Interviewer: The target is the small ribosomal subunit protein bS6, with this sequence: MSRHYELTLIVDSQSGDEAVSQVVEKYESFLNDNGADPVVADRRGVRKLAYEIKKQVQADYTYFQFTGESPMVQEMDRQLRLDQSVLRHLFIKMDQAPIVPNEEPETDSENGDELSGEEQSDSSEESKE
The starting binder is a nanobody, numbered straight along the chain shown: DVQLVESGGGLVQPGGSLRLSCAASGRISRIYYSGWFRQAPGKAREFVVAIDKNGRTADAVSLEGRFTISRDNAKNTVYLQINSLRPEDTAVYYCASSYAVTPEAAELAEGYAYWGQGTLVTVSS

Modelled complex:
């Protein structure tokens, strides 16, 4: 059963940008080669760590958003734990797919800021409150 | 300013369940994410679950779906339901909130501006 995931990947940046790029490409390829679809990688660059890791106070952050199967995530998790260039990683499972920025076709817009991403009309009297 | 107060922690047996609450007050209309983190002895603080303004939730895969967040807007309270408790779930649990509009920050403690004082959950047989 496919699920929506995000992986936060935090990579040792001391070896320079090209080394970080190779690590990011390794895991993006893993996702593509193991049935994740879609896969979106968002490399955010060097950021301060919330706590020191291996005496480092900053590292390079990448987010991957993808849909895939749990066994693939388990295997990726195992590989990430063994990868010494990865300082920290976190998988989260999301109950809804991420909103793709250019996918808001006719949503809206006028009706105002419709809120939420799931009910557009006001239903109901529902609950307004 | 937002003030967050957690409650519901305590001693529980393995296999049990516990529900934590986080009551929010102050300028809460601008909160975008509400989340739960935990910090076990000797370990770094780690993400557990979060819920955004629109009700979308996320939970850490390593916790195997045992942690569920929910929200009661009438009481300005978020809840953490913890099921199938294990000794390794022993930790101080923190509620946090953020005004951030970028959803991908929900799992990072750095993205949260307001924190409660924490409530201790101890799981022991």
């Amino acid at each position: 059963m496919s699920r929506h995931y995000e992986l936060t990947l935090i990579v040792d940046s001391q070896s320079g940008d090209e080394a970080v790029s190779q690590v990011v490409e390794k895991y993006e390829s893993f996702l593509n080669d193991n049935g994740a679809d879609p896969v979106v990688a968002d490399r955010r660059g060097v950021r301060k760590l919330a706590y020191e890791i291996k005496k480092q106070v900053q590292a390079d952050y990448t987010y991957f958003q993808f849909t895939g199967e749990s066994p693939m995530v388990q295997e990726m998790d195992r590989q990430l734990r063994l990868d010494q260039s990865v300082l920290r990683h976190l998988f989260i499972k999301m109950d809804q797919a991420p909103i793709v920025p250019n996918e808001e076709p006719e949503t809206d817009s006028e009706n105002g800021d419709e809120l939420s991403g799931e009910e557009q009309s006001d239903s109901s009297e529902e609950s307004k409150e | 300013d937002v003030q967050l107060v957690e409650s519901g922690g305590g001693l529980v047996q393995p296999g049990g369940s516990l529900r934590l609450s986080c009551a929010a007050s102050g300028r809460i209309s601008r909160i975008y994410y509400s989340g739960w983190f935990r910090q076990a002895p000797g370990k770094a603080r780690e993400f557990v679950v979060a819920i955004d303004k629109n009700g979308r939730t996320a939970d850490a895969v390593s916790l195997e779906g045992r942690f569920t967040i929910s929200r009661d807007n009438a009481k300005n309270t978020v809840y953490l339901q913890i099921n199938s408790l294990r000794p390794e779930d022993t930790a101080v649990y923190y509620c946090a909130s953020s005004y951030a509009v970028t959803p991908e920050a929900a799992e990072l403690a750095e993205g949260y501006a307001y924190w409660g004082q924490g409530t201790l959950v101890t799981v022991s047989s």
Every structure and every effect on binding discussed here is the output of a structure prediction model; none of it was measured in a laboratory. First candidate: I'm worried that R56P with T57M might wreck binding. Should I be?

Designer: Yes, binding is predicted to worsen by a wide margin, so the parent sequence stays as it is. Both residues sit in CDR2. In the parent, the binder's R56 packs against the target's Q96, while T57 holds the target's D95 through backbone hydrogen bonds and one from its side chain. The model finds no settled position for the variant, so its new contacts are unknown. One inference is that methionine, having no hydroxyl, cannot replace threonine's side-chain bond to D95.

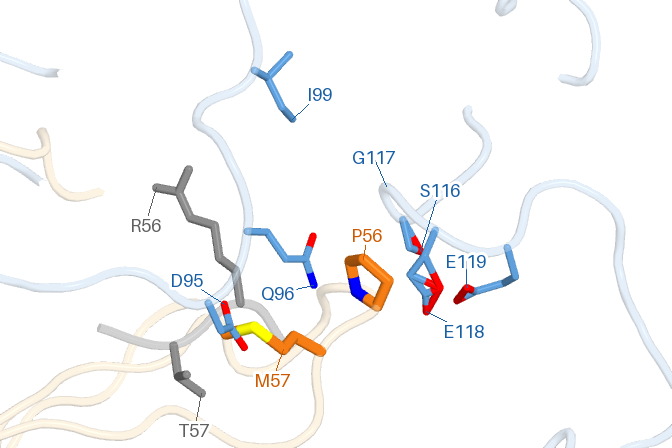
Close-up of R56P and T57M laid onto the earlier pose, with the old side chains gray, the new ones orange and target residues including D95, Q96 and I99 blue. These views use one predicted model apiece and draw its polar contacts as dashes; the text goes by what most predictions agree on, which may be fewer bonds.

Interviewer: Any binding penalty from G55W together with T57S?

Designer: Yes, a large predicted penalty, and the parent sequence is kept. G55, also in CDR2, only grazes the target's D95, and T57 is the residue bonded to it. Again the prediction gives no reliable placement. Serine keeps a hydroxyl, so my suspicion falls on tryptophan's bulk beside D95, though the pair was never separated.

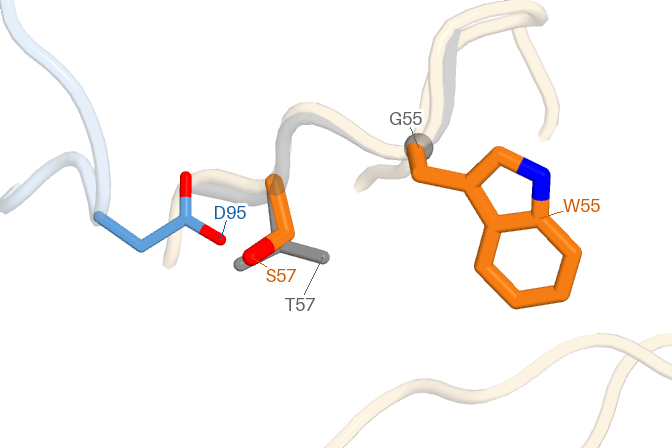
Close-up of G55W and T57S laid onto the earlier pose, with the target's D95.

Interviewer: Is N54S plus D59R expected to be affinity-enhancing or affinity-reducing?

Designer: Expected to be strongly reducing; the parent sequence stands. N54 has no steady contact with the target. D59, near the end of CDR2, pairs backbone to backbone with the target's K93 and forms a salt bridge with it. Arginine would set a positive charge where a negative one met the lysine, so repulsion is the likely trouble. The variant's own contacts can't be read with confidence.

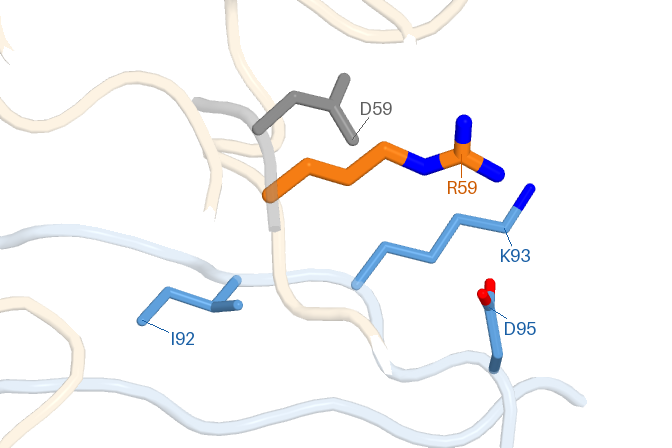
Close-up of D59R, with the target's I92, K93 and D95.

Interviewer: State how the N54V and R56N substitutions alter the interaction between the binder and the target.

Designer: The interaction is diminished, according to the prediction, so neither is carried forward. Before the change, N54 touches nothing steadily and R56 packs on the target's Q96. No dependable pose comes back for the variant, and the known contacts don't explain the result.

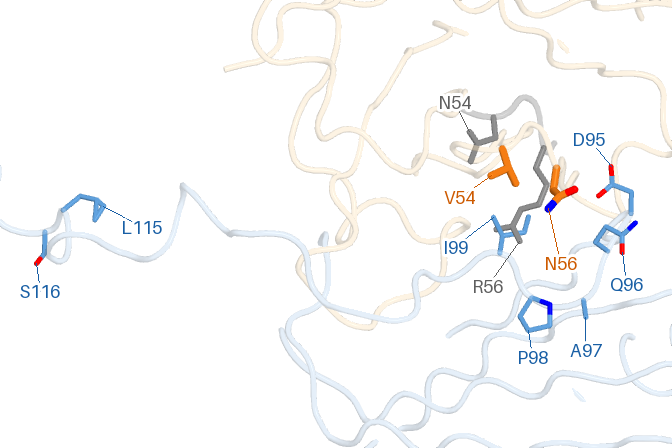
Close-up of N54V and R56N, with target residues including D95, Q96 and I99.

Interviewer: I need a binder at least as good as the parent sequence. Does the T57V, E107T variant clear that bar?

Designer: No, it is predicted to fall short, and the parent sequence remains. T57 is the D95-bonding residue. E107, in CDR3, hydrogen-bonds to the target's T8 and packs on L90 and I92, but also sits near E6, a like charge. How the variant would sit is uncertain. Valine has no hydroxyl, so the side-chain bond to D95 cannot form, which probably contributes; how much E107T adds is unknown.

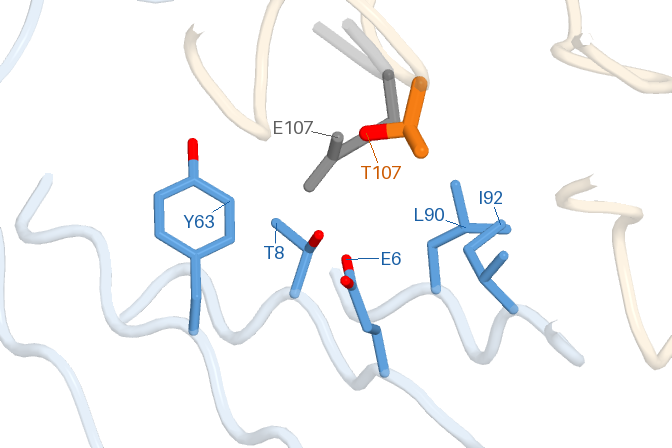
Close-up of E107T, with the target's E6, T8, Y63, L90 and I92.

Interviewer: I'm worried that R56H with L108T might wreck binding. Should I be?

Designer: Yes, the predicted loss is large, and the parent sequence is unchanged. R56 packs on the target's Q96. L108, in CDR3, packs on two target tyrosines, Y61 and Y63. The model can't place the variant convincingly. Threonine is smaller and more polar than leucine, so it would probably suit those aromatic rings less well, but R56H may share the blame.

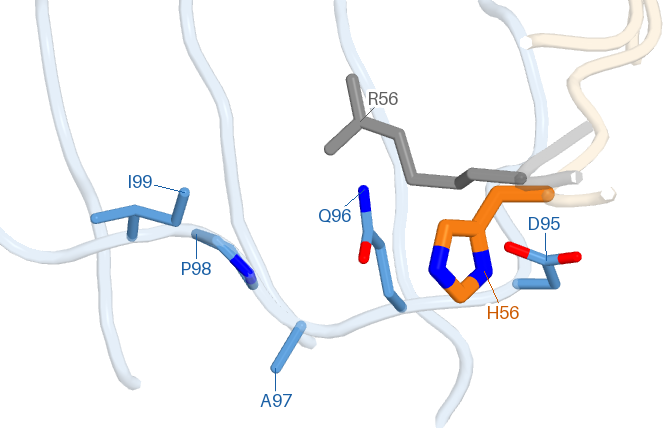
Close-up of R56H, with target residues including D95, Q96 and I99.

Interviewer: Any binding penalty from R56N, A58Q and D59W combined?

Designer: Yes, a heavy one is predicted, so the parent sequence stays. All three are in CDR2: R56 against the target's Q96, A58 lightly brushing I92, K93 and M94, and D59 bridged to K93. The variant's pose is too uncertain to read. Tryptophan carries no charge to answer K93, a plausible cause, though three changes at once hide their separate effects.

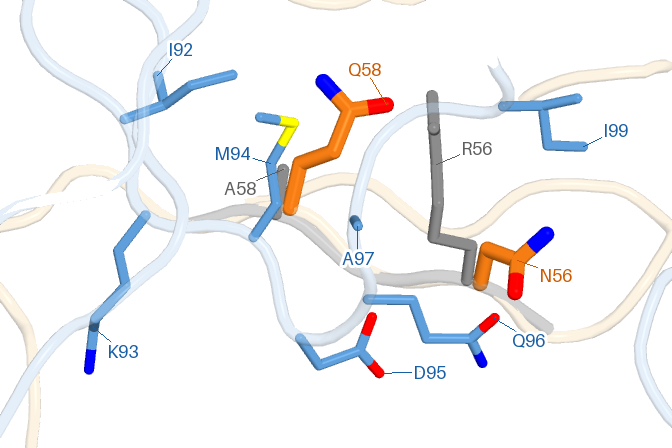
Close-up of R56N and A58Q laid onto the earlier pose, with target residues including I92, K93, M94 and Q96.

Interviewer: Is R56G with E107Y expected to be affinity-enhancing or affinity-reducing?

Designer: Expected to be enhancing, so this becomes the parent sequence, now carrying G56 and Y107. G56 only skims the target's D95 and Q96, where arginine had packed on Q96. Y107 packs on E6 and I92, giving up the glutamate's bond to T8 and its contact with L90. The pose shifts too: the binder's F47 loses L90 and L108 loses Y61. The gain may come from replacing a negative charge near E6 with a neutral aromatic ring, but the two edits arrived together.

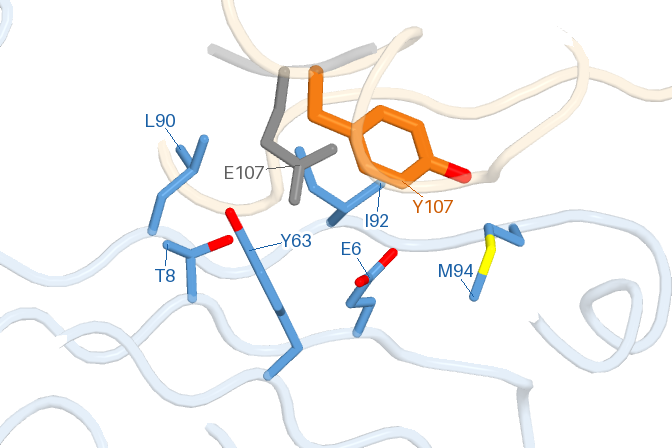
Close-up of E107Y, with target residues including E6, T8, L90 and I92.

Interviewer: State how the G56P and L108K substitutions alter the interaction between the binder and the target.

Designer: The interaction is predicted to be greatly diminished, and the parent sequence holds. G56 skims D95 and Q96, and L108 now touches the target's Y63 only lightly. No trustworthy position emerges for the variant. Lysine swaps a greasy side chain for a charged one beside an aromatic residue, a likely mismatch, though G56P could matter as much.

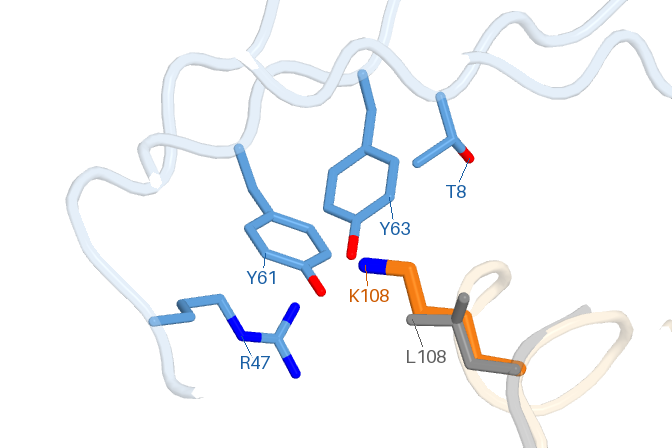
Close-up of L108K laid onto the earlier pose, with the target's T8, R47, Y61 and Y63.

Interviewer: I need a binder at least as good as the parent sequence. Does the T57H, L108M variant clear that bar?

Designer: No, it is predicted to fall far short, and nothing carries forward. T57 still makes its backbone and side-chain bonds to the target's D95, while L108 lightly touches Y63. The variant's contacts are unresolved. Methionine is still hydrophobic, so histidine's larger ring at the D95 site is the likelier problem, but that is only an inference.

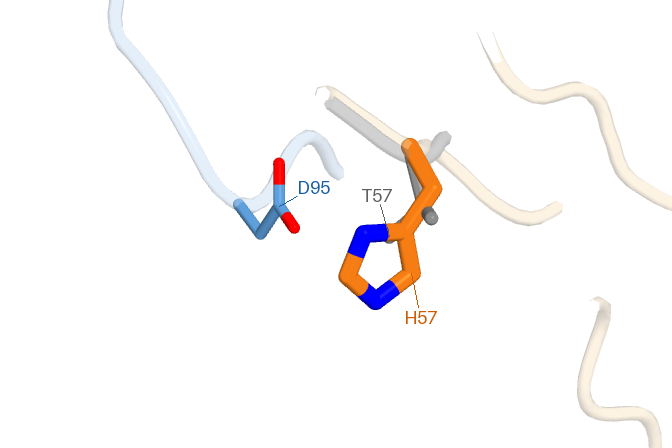
Close-up of T57H laid onto the earlier pose, with the target's D95.

Interviewer: I'm worried that D59E, E104Q and Y107H together might wreck binding. Should I be?

Designer: Yes, binding is predicted to worsen, so the parent sequence is retained. This time the contacts are legible. E59 keeps both the backbone pairing and the salt bridge to the target's K93. In CDR3, E104 had bridged to R44 and packed on Y63; Q104 packs on E6 and Q65 instead. H107 hydrogen-bonds to E6 and T8 and packs on L90 and I92. With contacts both gained and lost, they don't explain the drop.

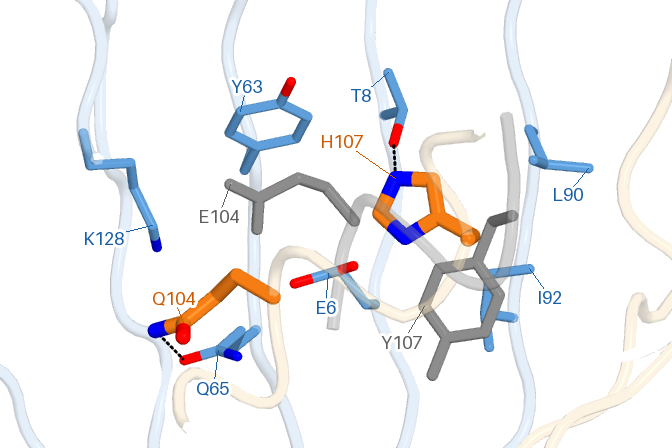
Close-up of E104Q and Y107H, with target residues including E6, T8, Y63 and Q65.

Interviewer: Any binding penalty from G56K with E104K?

Designer: Yes, a large one by prediction; the parent sequence stays put. G56 skims D95 and Q96, and E104 forms a salt bridge with the target's R44 while packing on Y63. The model offers no firm pose here. Lysine at 104 would put positive charge near the positive R44, so repulsion is a reasonable guess, with G56K's share unknown.

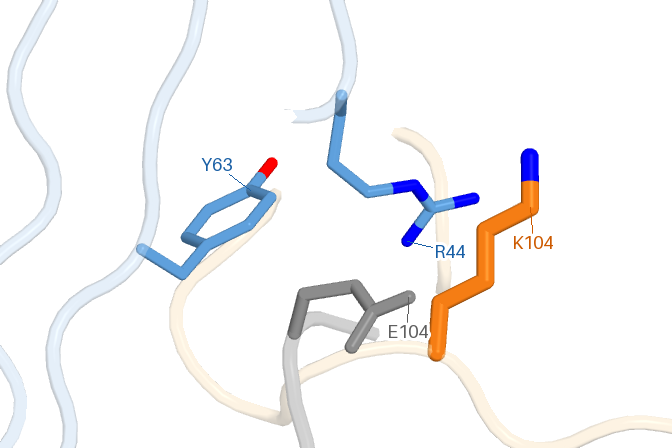
Close-up of E104K laid onto the earlier pose, with the target's R44 and Y63.

Interviewer: Is T102S, A105G, A106G expected to be affinity-enhancing or affinity-reducing?

Designer: Expected to be enhancing, so all three join the parent sequence. None of these CDR3 residues steadily touches the target, before or after. The pose moves around them, though: the binder's E104 gains a salt bridge with the target's R47 but loses its packing on Y63, and L108 packs on Y61 again. Smaller side chains may let the loop settle differently, but which of the three matters is unknown.

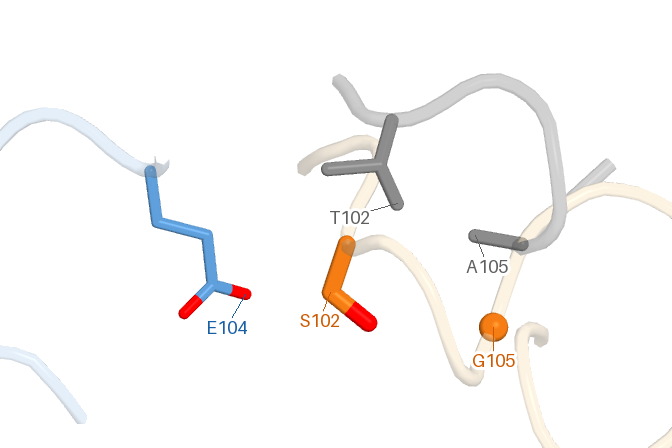
Close-up of T102S and A105G, the old binder laid onto the new pose, with the target's own E104.

Interviewer: State how the S102E and E110Y substitutions alter the interaction between the binder and the target.

Designer: The interaction is predicted to be diminished, and the parent sequence is kept. S102 has no steady contact, and neither does E102. E110, late in CDR3, grazes the target's A50 and Y61, while Y110 reaches nothing steadily. Y107 gains M94, and L108 trades Y61 for I92. Losing that leucine–tyrosine contact may hurt, but the contacts leave the cause open.

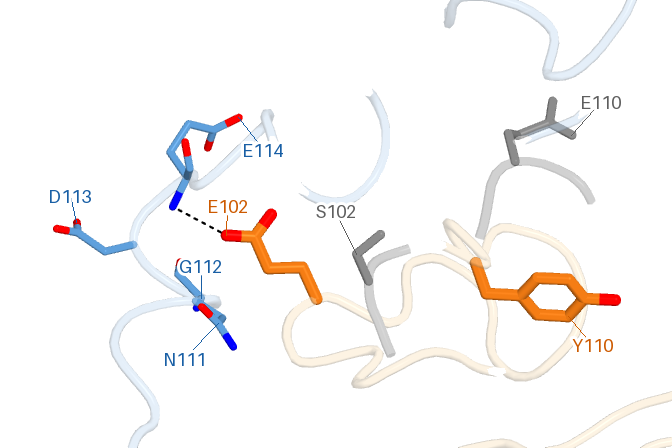
Close-up of S102E and E110Y, the old binder laid onto the new pose, with the target's N111, G112, D113 and E114.

Interviewer: I need a binder at least as good as the parent sequence. Does the R30S, G56N, T57Y variant clear that bar?

Designer: No, it is predicted to fall well short, so the parent sequence survives. R30, in CDR1, loses its hydrogen bond to the target's S109. N56 gains one to Q96. Y57 keeps the backbone bonds to D95 and packs on it, but loses the side-chain bond. Elsewhere A58 gains M94, E110 gains A50, and L108 loses Y61. The lost polar contacts at 30 and 57 may outweigh the gains, though the edits can't be separated.

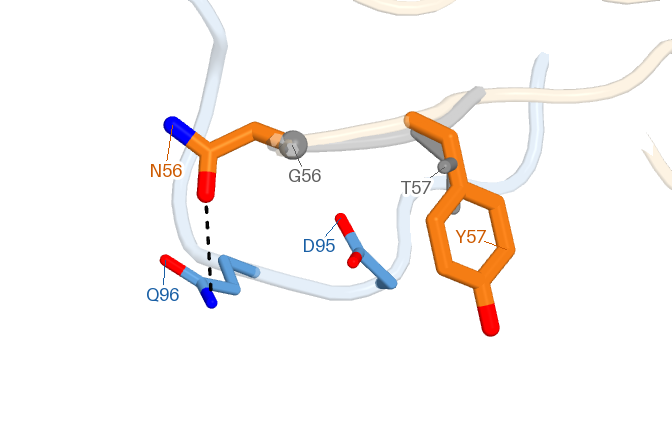
Close-up of G56N and T57Y, the old binder laid onto the new pose, with the target's D95 and Q96.

Interviewer: I'm worried that R30L, G55S and G56D might wreck binding. Should I be?

Designer: Yes, binding is predicted to worsen, and the parent sequence remains. L30 loses the bond to the target's S109, and S55 still just grazes D95. D56 packs on Q96 but brings a negative charge close to the negative D95, a likely source of repulsion. The shifted pose gives P103 a backbone hydrogen bond to R44 and E110 a contact with A50, while E104 loses its bridge to R47.

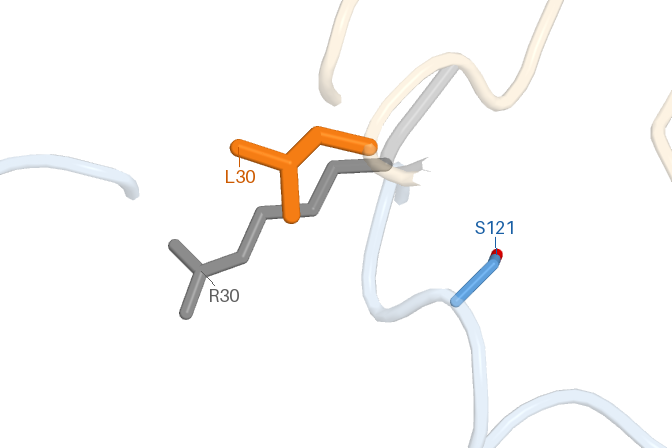
Close-up of R30L, the old binder laid onto the new pose, with the target's S121.

Interviewer: Any binding penalty from N54H with E104F?

Designer: None; it's a predicted bonus, and both enter the parent sequence. H54 packs on the target's I99, where asparagine had no steady contact. F104 gives up the salt bridge to R47 and packs on V40, D42, Y63 and Q65. A58 also gains M94, S102 hydrogen-bonds to R44, and P103 makes a backbone hydrogen bond to Q65. Phenylalanine's broad hydrophobic ring probably suits this patch, but the edits were not tested apart.

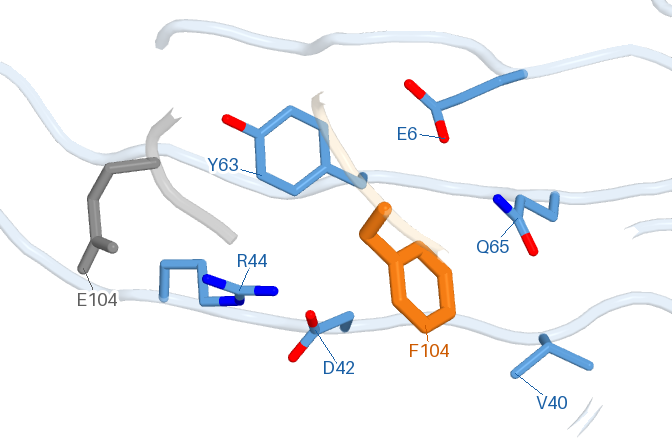
Close-up of E104F, the old binder laid onto the new pose, with target residues including V40, D42, R44, Y63 and Q65.

Interviewer: Which sequence is the overall best, and how does it compare with the start?

Designer: It is the parent sequence as it now stands, carrying N54H, R56G, T102S, E104F, A105G, A106G and E107Y, and it is predicted to be far better than the starting design: DVQLVESGGGLVQPGGSLRLSCAASGRISRIYYSGWFRQAPGKAREFVVAIDKHGGTADAVSLEGRFTISRDNAKNTVYLQINSLRPEDTAVYYCASSYAVSPFGGYLAEGYAYWGQGTLVTVSS

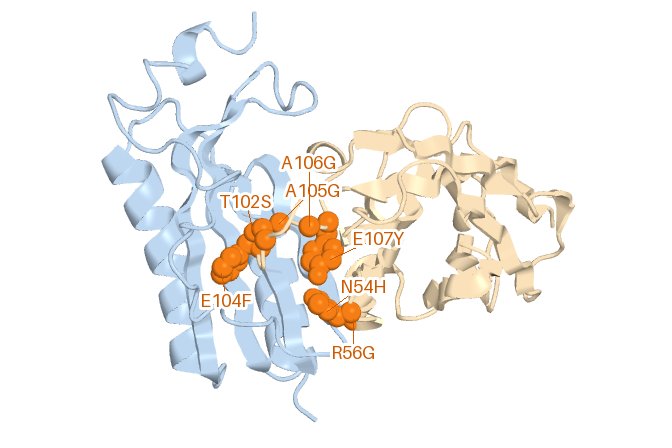
The whole final complex, with the target pale blue, the binder pale orange and the side chains that differ from the start as orange spheres.

Interviewer: So what does this target want from a binder?

Designer: The predictions favor keeping CDR2 anchored along the target's strand at F91 to K93 and the adjoining D95. At 57, threonine bonds to D95 through backbone and side chain; methionine, serine, valine, histidine and tyrosine all came in losing combinations. At 59, an acid answers K93. Arginine and tryptophan came with large losses, while glutamate kept the contacts in a variant that still fell. Next door, the framework's V61 pairs with F91, but it was never varied.

In CDR3, the predictions favor an aromatic residue at 104, over V40 and Y63, and tyrosine at 107, against E6, I92 and M94. Leucine suits 108, facing T8, Y61 and Y63; threonine, lysine and methionine there all accompanied large losses. Small residues at 102, 105 and 106 came with a gain, and S102 ends up bonded to R44.

At 56, glycine is the only replacement that came with a gain; proline, asparagine, histidine, lysine and aspartate did not. Avoid adding negative charge near D95 or positive charge near K93 and R44. Most of these edits travelled in company, so treat each as a lead to test alone.